User: What is the target?

Expert: It is a protein from Eubacteriales containing a HicB-like antitoxin domain, and the sequence may cover just that domain. All structures and outcomes here are model predictions, not experimental results.

User: Here is the target: MSLKEYMELPYSMSIIPDTVEGGFTVIFPELPGCMTCGDTIEEAVEMAMDAKKCWLEDAIEMGKKIPLP

And the starting nanobody: QVQLVESGGGLAQAGGSLRLSCAASGRTISDDYVAWFRQPPGKEREFVAAGYEVLDVTYYADSVKGRFTISRDNAKNTVYLQMNSLKPEDTAVYYCAAYYVKSLSRGYYEEYWGQGTQVTVSS

In silico complex, binder last:
């Protein structure tokens, strides 16, 4: 399965406000280790989408098993 | 040396229950993102459930919501998957994985996997 095909799969996105330090953390629960943070929702989601692409590219290149959603 | 050991698998009847355990040694996993995955016969590995106490979140795959519950006992350095209302399609090798996030900004994490435990659900 190609990167394009994985990017089209319905992986969940979880956005969690940090009420203590401010900002937001984004997690893709099915893609463990694929987590980012940002000062605004827009920044955090933008960085998260880039992180998802990188996570999948690295997993494909390394031959890692990629879980399905 | 870090080790995750799954236990509690076996044979169950449809409608029955099993509780899987993931016991960690060599490091404390209380601050880790801990996830359960499964690989059904002849199929790709799929996500089951995850918990991350640092952010107080839990996640479940749609196919197991309301039937499975992830929990942990930090004093025993152990994570559990309570599996109720078992179905034959829950038959799989179940894996526990722990993810220690070293740096969110650099995308650095360490991942640790157990060897898996077989769950077989007969009708």
């Amino acid at each position: 399965m190609s990167l394009k095909e994985y990017m089209e799969l319905p992986y969940s996105m979880s956005i969690i406000p940090d009420t203590v330090e401010g900002g937001f953390t984004v997690i893709f629960p099915e893609l463990p280790g694929c987590m980012t943070c940002g000062d605004t929702i827009e920044e955090a989601v933008e960085m998260a989408m880039d992180a998802k692409k990188c996570w999948l590219e690295d997993a494909i290149e390394m031959g890692k098993k990629i879980p399905l959603p | 040396q870090v080790q995750l050991v799954e236990s509690g698998g076996g044979l169950a009847q449809a409608g029955g229950s099993l509780r899987l355990s993931c016991a960690a040694s060599g490091r404390t996993i209380s601050d880790d993102y801990v996830a359960w995955f499964r690989q059904p016969p002849g199929k790709e590995r799929e996500f089951v459930a995850a918990g991350y106490e640092v952010l107080d979140v839990t996640y479940y795959a749609d196919s197991v919501k309301g039937r499975f519950t992830i929990s942990r006992d930090n004093a025993k350095n152990t994570v559990y998957l309570q599996m109720n209302s078992l179905k034959p399609e829950d038959t799989a090798v179940y894996y526990c994985a722990a993810y220690y996030v070293k740096s969110l900004s650099r995308g650095y994490y360490e991942e640790y996997w157990g060897q898996g435990t077989q769950v077989t659900v007969s009708s």

Where is the site?

Expert: It spans a target sheet that includes I16, T25 and M35, loop residues such as P29, P32 and G33, and a helix bearing W55. Mutated positions always belong to the nanobody, numbered sequentially rather than by an antibody scheme.

User: The first step is Y to L at position 59 in CDR2, where tyrosine touches target S14 and P29 and hydrogen-bonds to S14. Is this predicted to strengthen or weaken binding?

Expert: To weaken it greatly. The model finds no reliable placement for the nanobody. Leucine lacks both ring and hydroxyl, so either loss could be responsible.

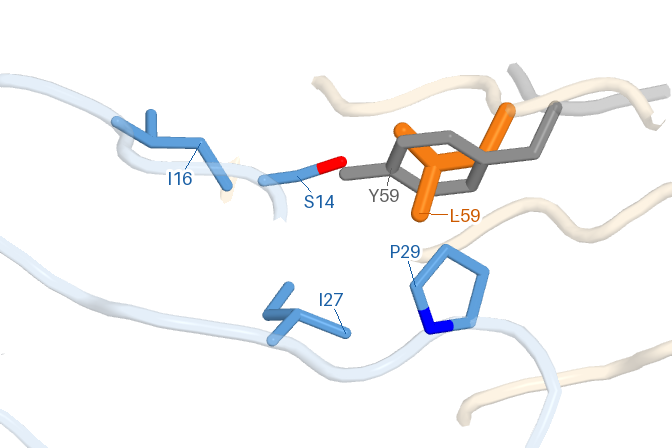
Y to L at position 59 near target S14, I16, I27 and P29, with the old side chain gray, the new one orange and target residues blue. In every panel, a dashed line is a polar contact in that particular model; a bond that most other predictions lack is treated as absent in the text.

User: Back on the starting design, take Y to L at position 33, V to D at 57 and Y to W at 109. Y33 in CDR1 hydrogen-bonds to the target's P29 backbone and touches P32 and M35. V57 meets target I16, while Y109 in CDR3 touches target G33 and hydrogen-bonds to W55. How is the thermodynamic favourability of binding affected?

Expert: It is predicted to fall steeply, leaving no dependable pose. A lost hydrogen bond or a charge beside hydrophobic I16 could contribute, but the mutations cannot be separated.

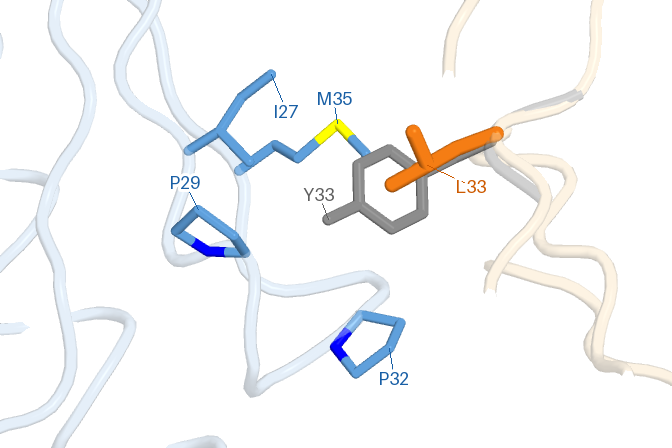
Y to L at position 33, overlaid on the earlier pose, with target I27, P29, P32 and M35.

User: Next come L to F at position 55, L to T at 104 and Y to R at 109. L55 in CDR2 rests against target I16 and T25, L104 in CDR3 against M35 and C37, and Y109 meets G33 and W55. Is recognition compromised?

Expert: Yes, severely, in the prediction. F55 adds target D18, but T104 makes no steady contact, and R109 trades its W55 hydrogen bond for one to the M35 backbone. Reduced hydrophobic coverage may outweigh the gains.

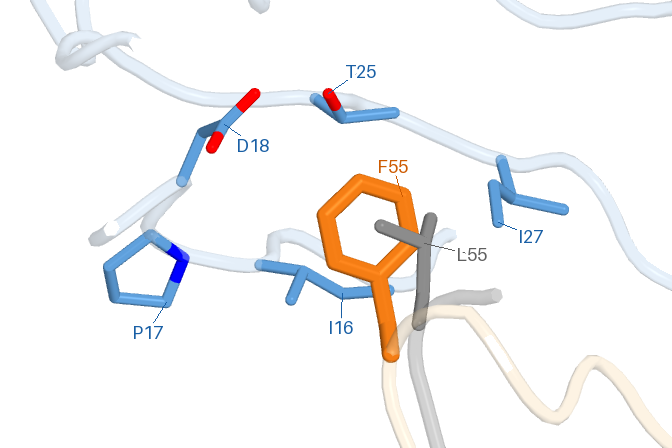
L to F at position 55, with target I16, D18 and T25.

User: Consider L to M at position 55, Y to F at 59 and R to Y at 106. L55 touches target I16 and T25, Y59 touches S14 and P29, and R106 in CDR3 has no steady partner. Stronger or weaker binding?

Expert: Predicted stronger, making this the best design so far. M55 keeps leucine's contacts, and F59 loses the S14 hydrogen bond but adds target I27. Y106 lies against target A51, C54 and W55, hydrogen-bonding to D58 and the C54 backbone. That new hold on the helix is a plausible cause, though it is not isolated. Position 59 seems to need its ring more than its hydroxyl.

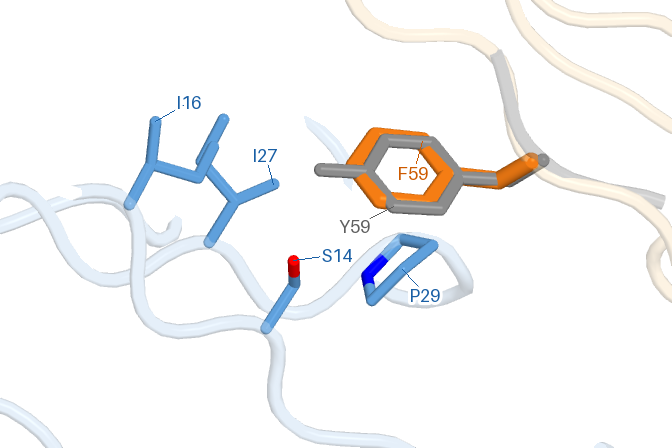
Y to F at position 59, with target S14, I16, I27 and P29.

User: On that design, try Y to W at position 33, S to M at 105 and Y to W at 106. Y33 meets target P29, P32 and M35, S105 only grazes M35, and Y106 holds the helix. What happens to favourability?

Expert: Computed favourability drops sharply, and the pose becomes uncertain. All the replacements are bulkier and remove a hydroxyl, so crowding or lost hydrogen bonds may be involved.

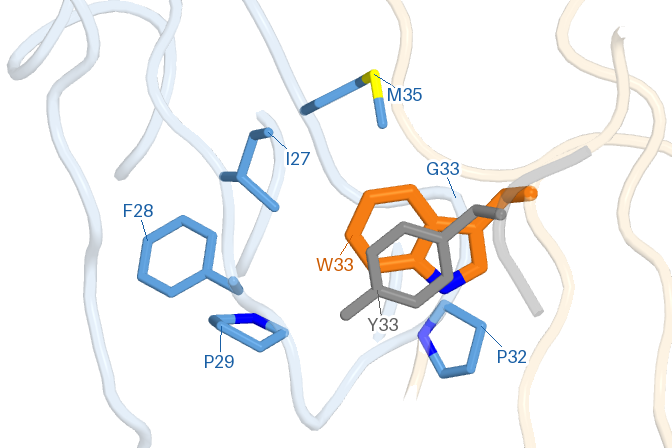
Y to W at position 33, with target I27, P29, P32 and M35.

User: What about Y to Q at position 99 in CDR3, where tyrosine leans on target P32? Does recognition suffer?

Expert: Yes, the predicted loss is large. Q99 touches target P32 and G33, but nanobody Y109 loses its G33 contact and W55 hydrogen bond. A polar amide may suit this spot poorly and disturb its neighbour.

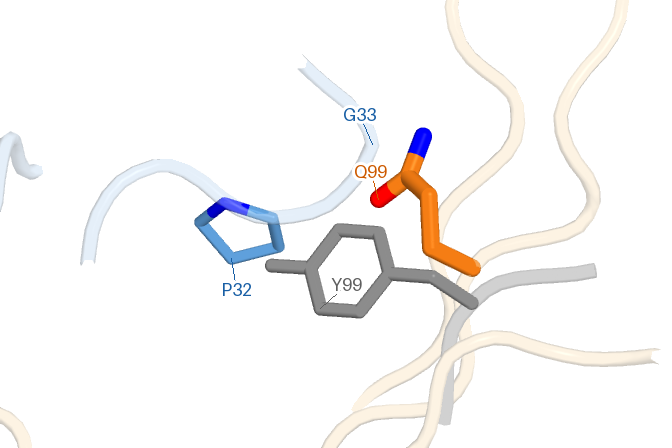
Y to Q at position 99, with target P32 and G33.

User: Now Y to I at position 33, A to E at 35 and Y to I at 52. Y33 meets target P29, P32 and M35, A35 in CDR1 brushes P32, and Y52 in CDR2 touches M35. Does binding strengthen or weaken?

Expert: It is expected to weaken greatly, with no trustworthy pose. Removing rings and putting a charge near target P32 are both possible causes.

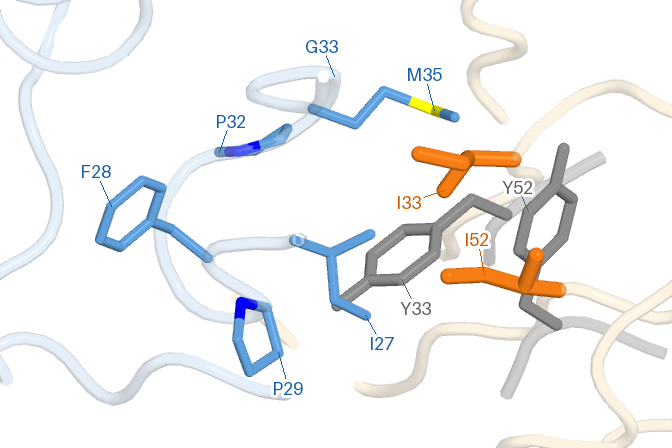
Y to I at positions 33 and 52, with target I27, P29, P32 and M35.

User: Take V to F at position 101 in CDR3, where valine touches target M35. How does favourability respond?

Expert: It goes up in the prediction, and this becomes the best design so far. F101 still contacts target M35, and a broad ring probably covers methionine better than valine does. Elsewhere, nanobody Y33 shifts its packing from target P29 to I27, and Y109 stops packing against W55, though their hydrogen bonds remain.

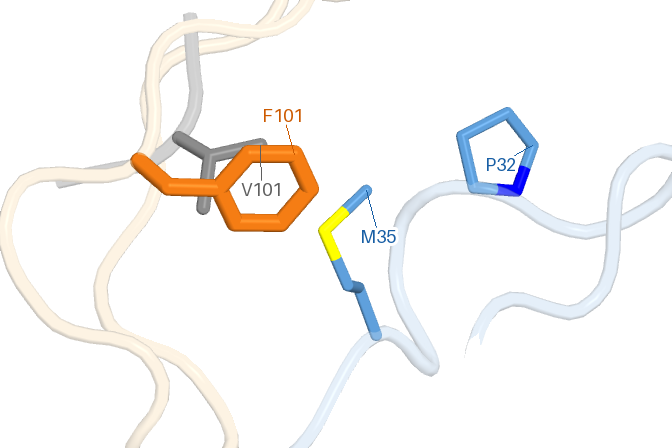
V to F at position 101, with target P32 and M35.

User: Building on that, take Y to D at positions 52 and 99, and Y to F at 109. These tyrosines meet target M35, P32, and G33 with W55, respectively. Is recognition compromised?

Expert: Yes, predicted recognition is far poorer, and no clear pose emerges. Carboxylates are likely costly against methionine and proline, and F109 lacks the hydroxyl for bonding to target W55.

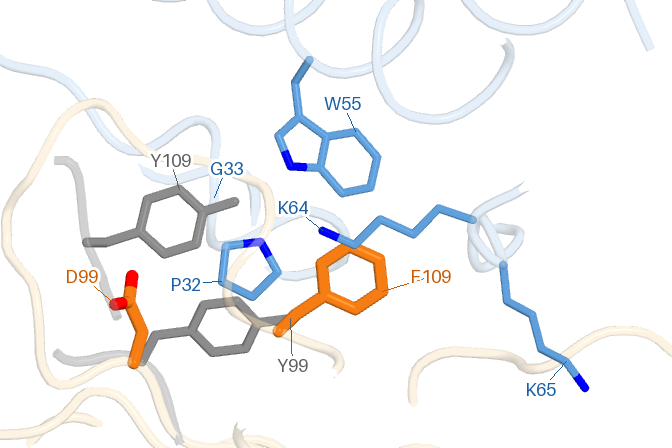
Y to F at position 109 and Y to D at 99, overlaid on the earlier pose, with target P32, G33 and W55.

User: Next are Y to F at position 99, L to A at 104 and Y to V at 106. Y99 touches target P32, L104 covers M35, T36 and C37, and Y106 holds the helix. Stronger or weaker?

Expert: Predicted much weaker. F99 keeps target P32, but A104 only skims M35 and C37, and V106 retains just A51, without hydrogen bonds. The shorter side chains probably cannot reach far enough, though F99 may share the blame.

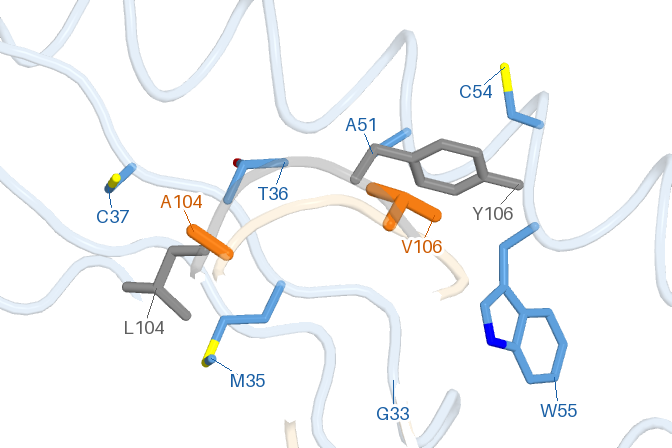
Y to V at position 106 and L to A at 104, with target M35, C37, A51, C54 and W55.

User: And Y to F at position 99 alone, beside target P32? How is favourability affected?

Expert: The model has it falling steeply. F99 still touches target P32, and nanobody F101 gains G33, but Y33 loses P32 and M35, and Y106 loses its C54 backbone hydrogen bond. The effect may be indirect, since the local contacts do not explain it. The previous step's drop therefore cannot be pinned on its shorter side chains.

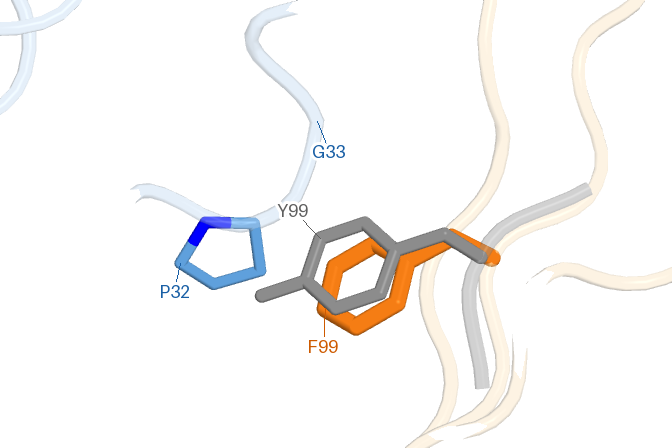
Y to F at position 99, with target P32 and G33.

User: Consider F to I at position 59, Y to F at 99 and F to L at 101. F59 touches target S14, I27 and P29, Y99 touches P32, and F101 touches M35. Is recognition harmed?

Expert: Yes, heavily, according to the model, which cannot settle on a pose. F99 is already damaging alone, so this says little about the lost rings.

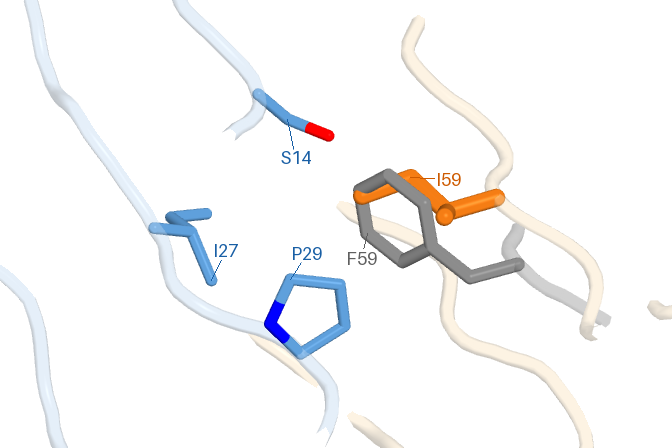
F to I at position 59, with target S14, I27 and P29.

User: Now Y to L at position 33, Y to N at 106 and Y to L at 109. These hydrogen-bond to the target at P29, the helix around D58, and W55, respectively. Does binding strengthen or weaken?

Expert: It is predicted to weaken greatly, and the placement is unreliable. Leucine's side chain cannot hydrogen-bond, and asparagine is probably too short to stand in for tyrosine.

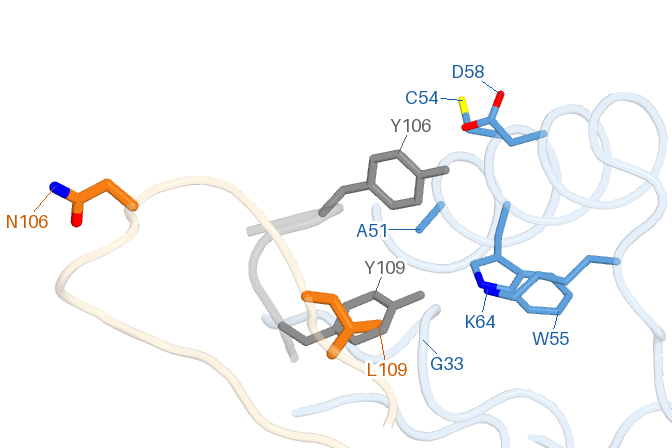
Y to N at position 106 and Y to L at 109, overlaid on the earlier pose, with target G33, C54, W55 and D58.

User: What about just Y to V at position 33? The tyrosine touches target I27, P32 and M35 and hydrogen-bonds to the P29 backbone. What happens to favourability?

Expert: Predicted favourability plunges, with no convincing pose. Since the leucine, isoleucine and tryptophan variants also fare badly, albeit alongside other mutations, this position probably needs tyrosine's combination of shape and hydroxyl.

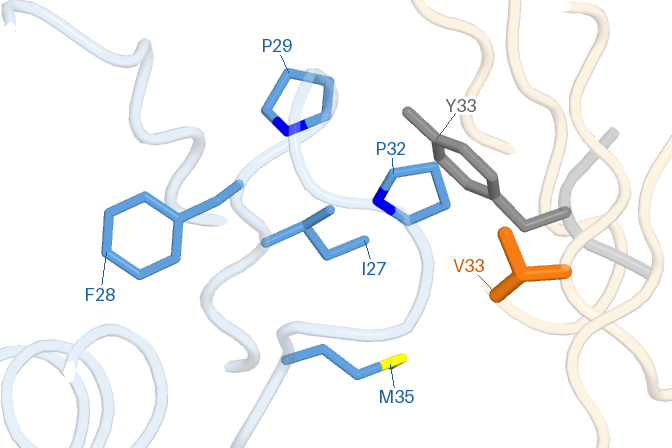
Y to V at position 33, with target I27, P29, P32 and M35.

User: Take Y to A at position 52, where the ring rests on target M35. Is recognition compromised?

Expert: Yes, the computed decline is large. A52 makes no lasting contact, and nanobody M55 leaves target I16 for I27 and M35. This suggests a gap that the neighbour fills only by abandoning part of its own patch.

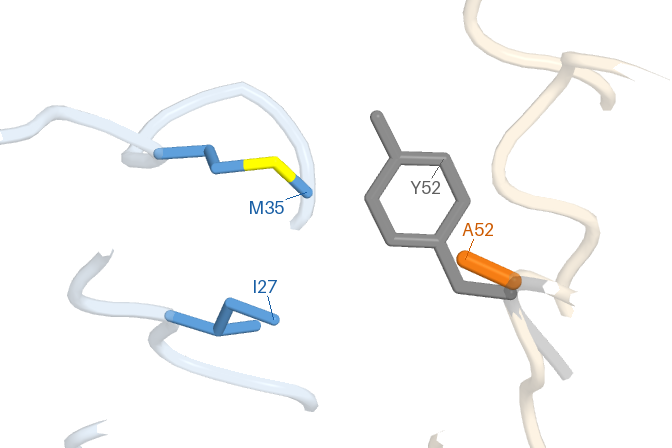
Y to A at position 52, with target I27 and M35.

User: Try Y to F at position 52, Y to I at 99 and L to F at 104. Y52 touches target M35, Y99 touches P32, and L104 covers M35, T36 and C37. Stronger or weaker?

Expert: Predicted stronger, so these mutations are kept. F52 moves to target I27, I99 keeps P32, and F104 spans T25 and M35. Nanobody Y33 trades packing against target I27, P32 and M35 for P29, while F37 gains E30 and F101 gains G33. The hydrophobic side chains may fit better as a set, but none can be credited alone. Position 99 evidently can do without tyrosine in this setting.

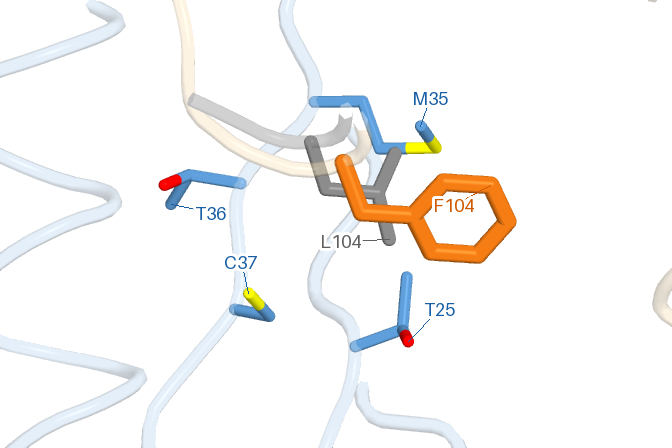
L to F at position 104, with target T25, M35, T36 and C37.

User: Which design is best overall?

Expert: This last one, with a confident modelled interface and far better predicted binding than the start. It carries F52, M55, F59, I99, F101, F104 and Y106: QVQLVESGGGLAQAGGSLRLSCAASGRTISDDYVAWFRQPPGKEREFVAAGFEVMDVTFYADSVKGRFTISRDNAKNTVYLQMNSLKPEDTAVYYCAAIYFKSFSYGYYEEYWGQGTQVTVSS

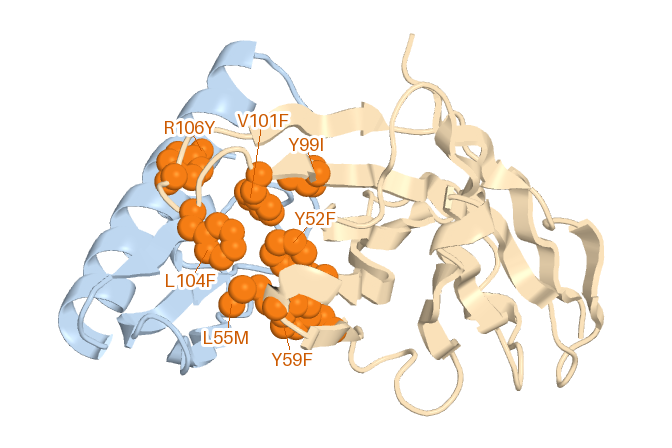
The whole final complex, with the target pale blue, the nanobody pale orange and side chains that differ from the start as orange spheres.

User: So what does this target want from a binder?

Expert: The predictions favour broad hydrophobic coverage with well-placed tyrosines. On the target sheet, that means rings at nanobody positions 52, 59, 101 and 104, with M55 and V57 beside target I16. The clearest single gain is F101 against target M35.

Nanobody Y33 should keep its hydrogen bond to the target's P29 backbone, Y106 should lie along the helix at W55, and Y109 should stay beside G33. Position 99, against target P32, accepts tyrosine, or isoleucine together with F52 and F104. Nanobody framework residues F37, E44, R45 and F47 and the salt bridge from nanobody E111 to target K64 complete the interface, though none is tested by mutation.

The predictions argue against replacing Y33, shrinking the rings at 52 or 59, and putting glutamine or phenylalanine at 99. Charges facing the hydrophobic patches and smaller side chains at 104 or 106 also look unfavourable, but that evidence comes only from combined mutations.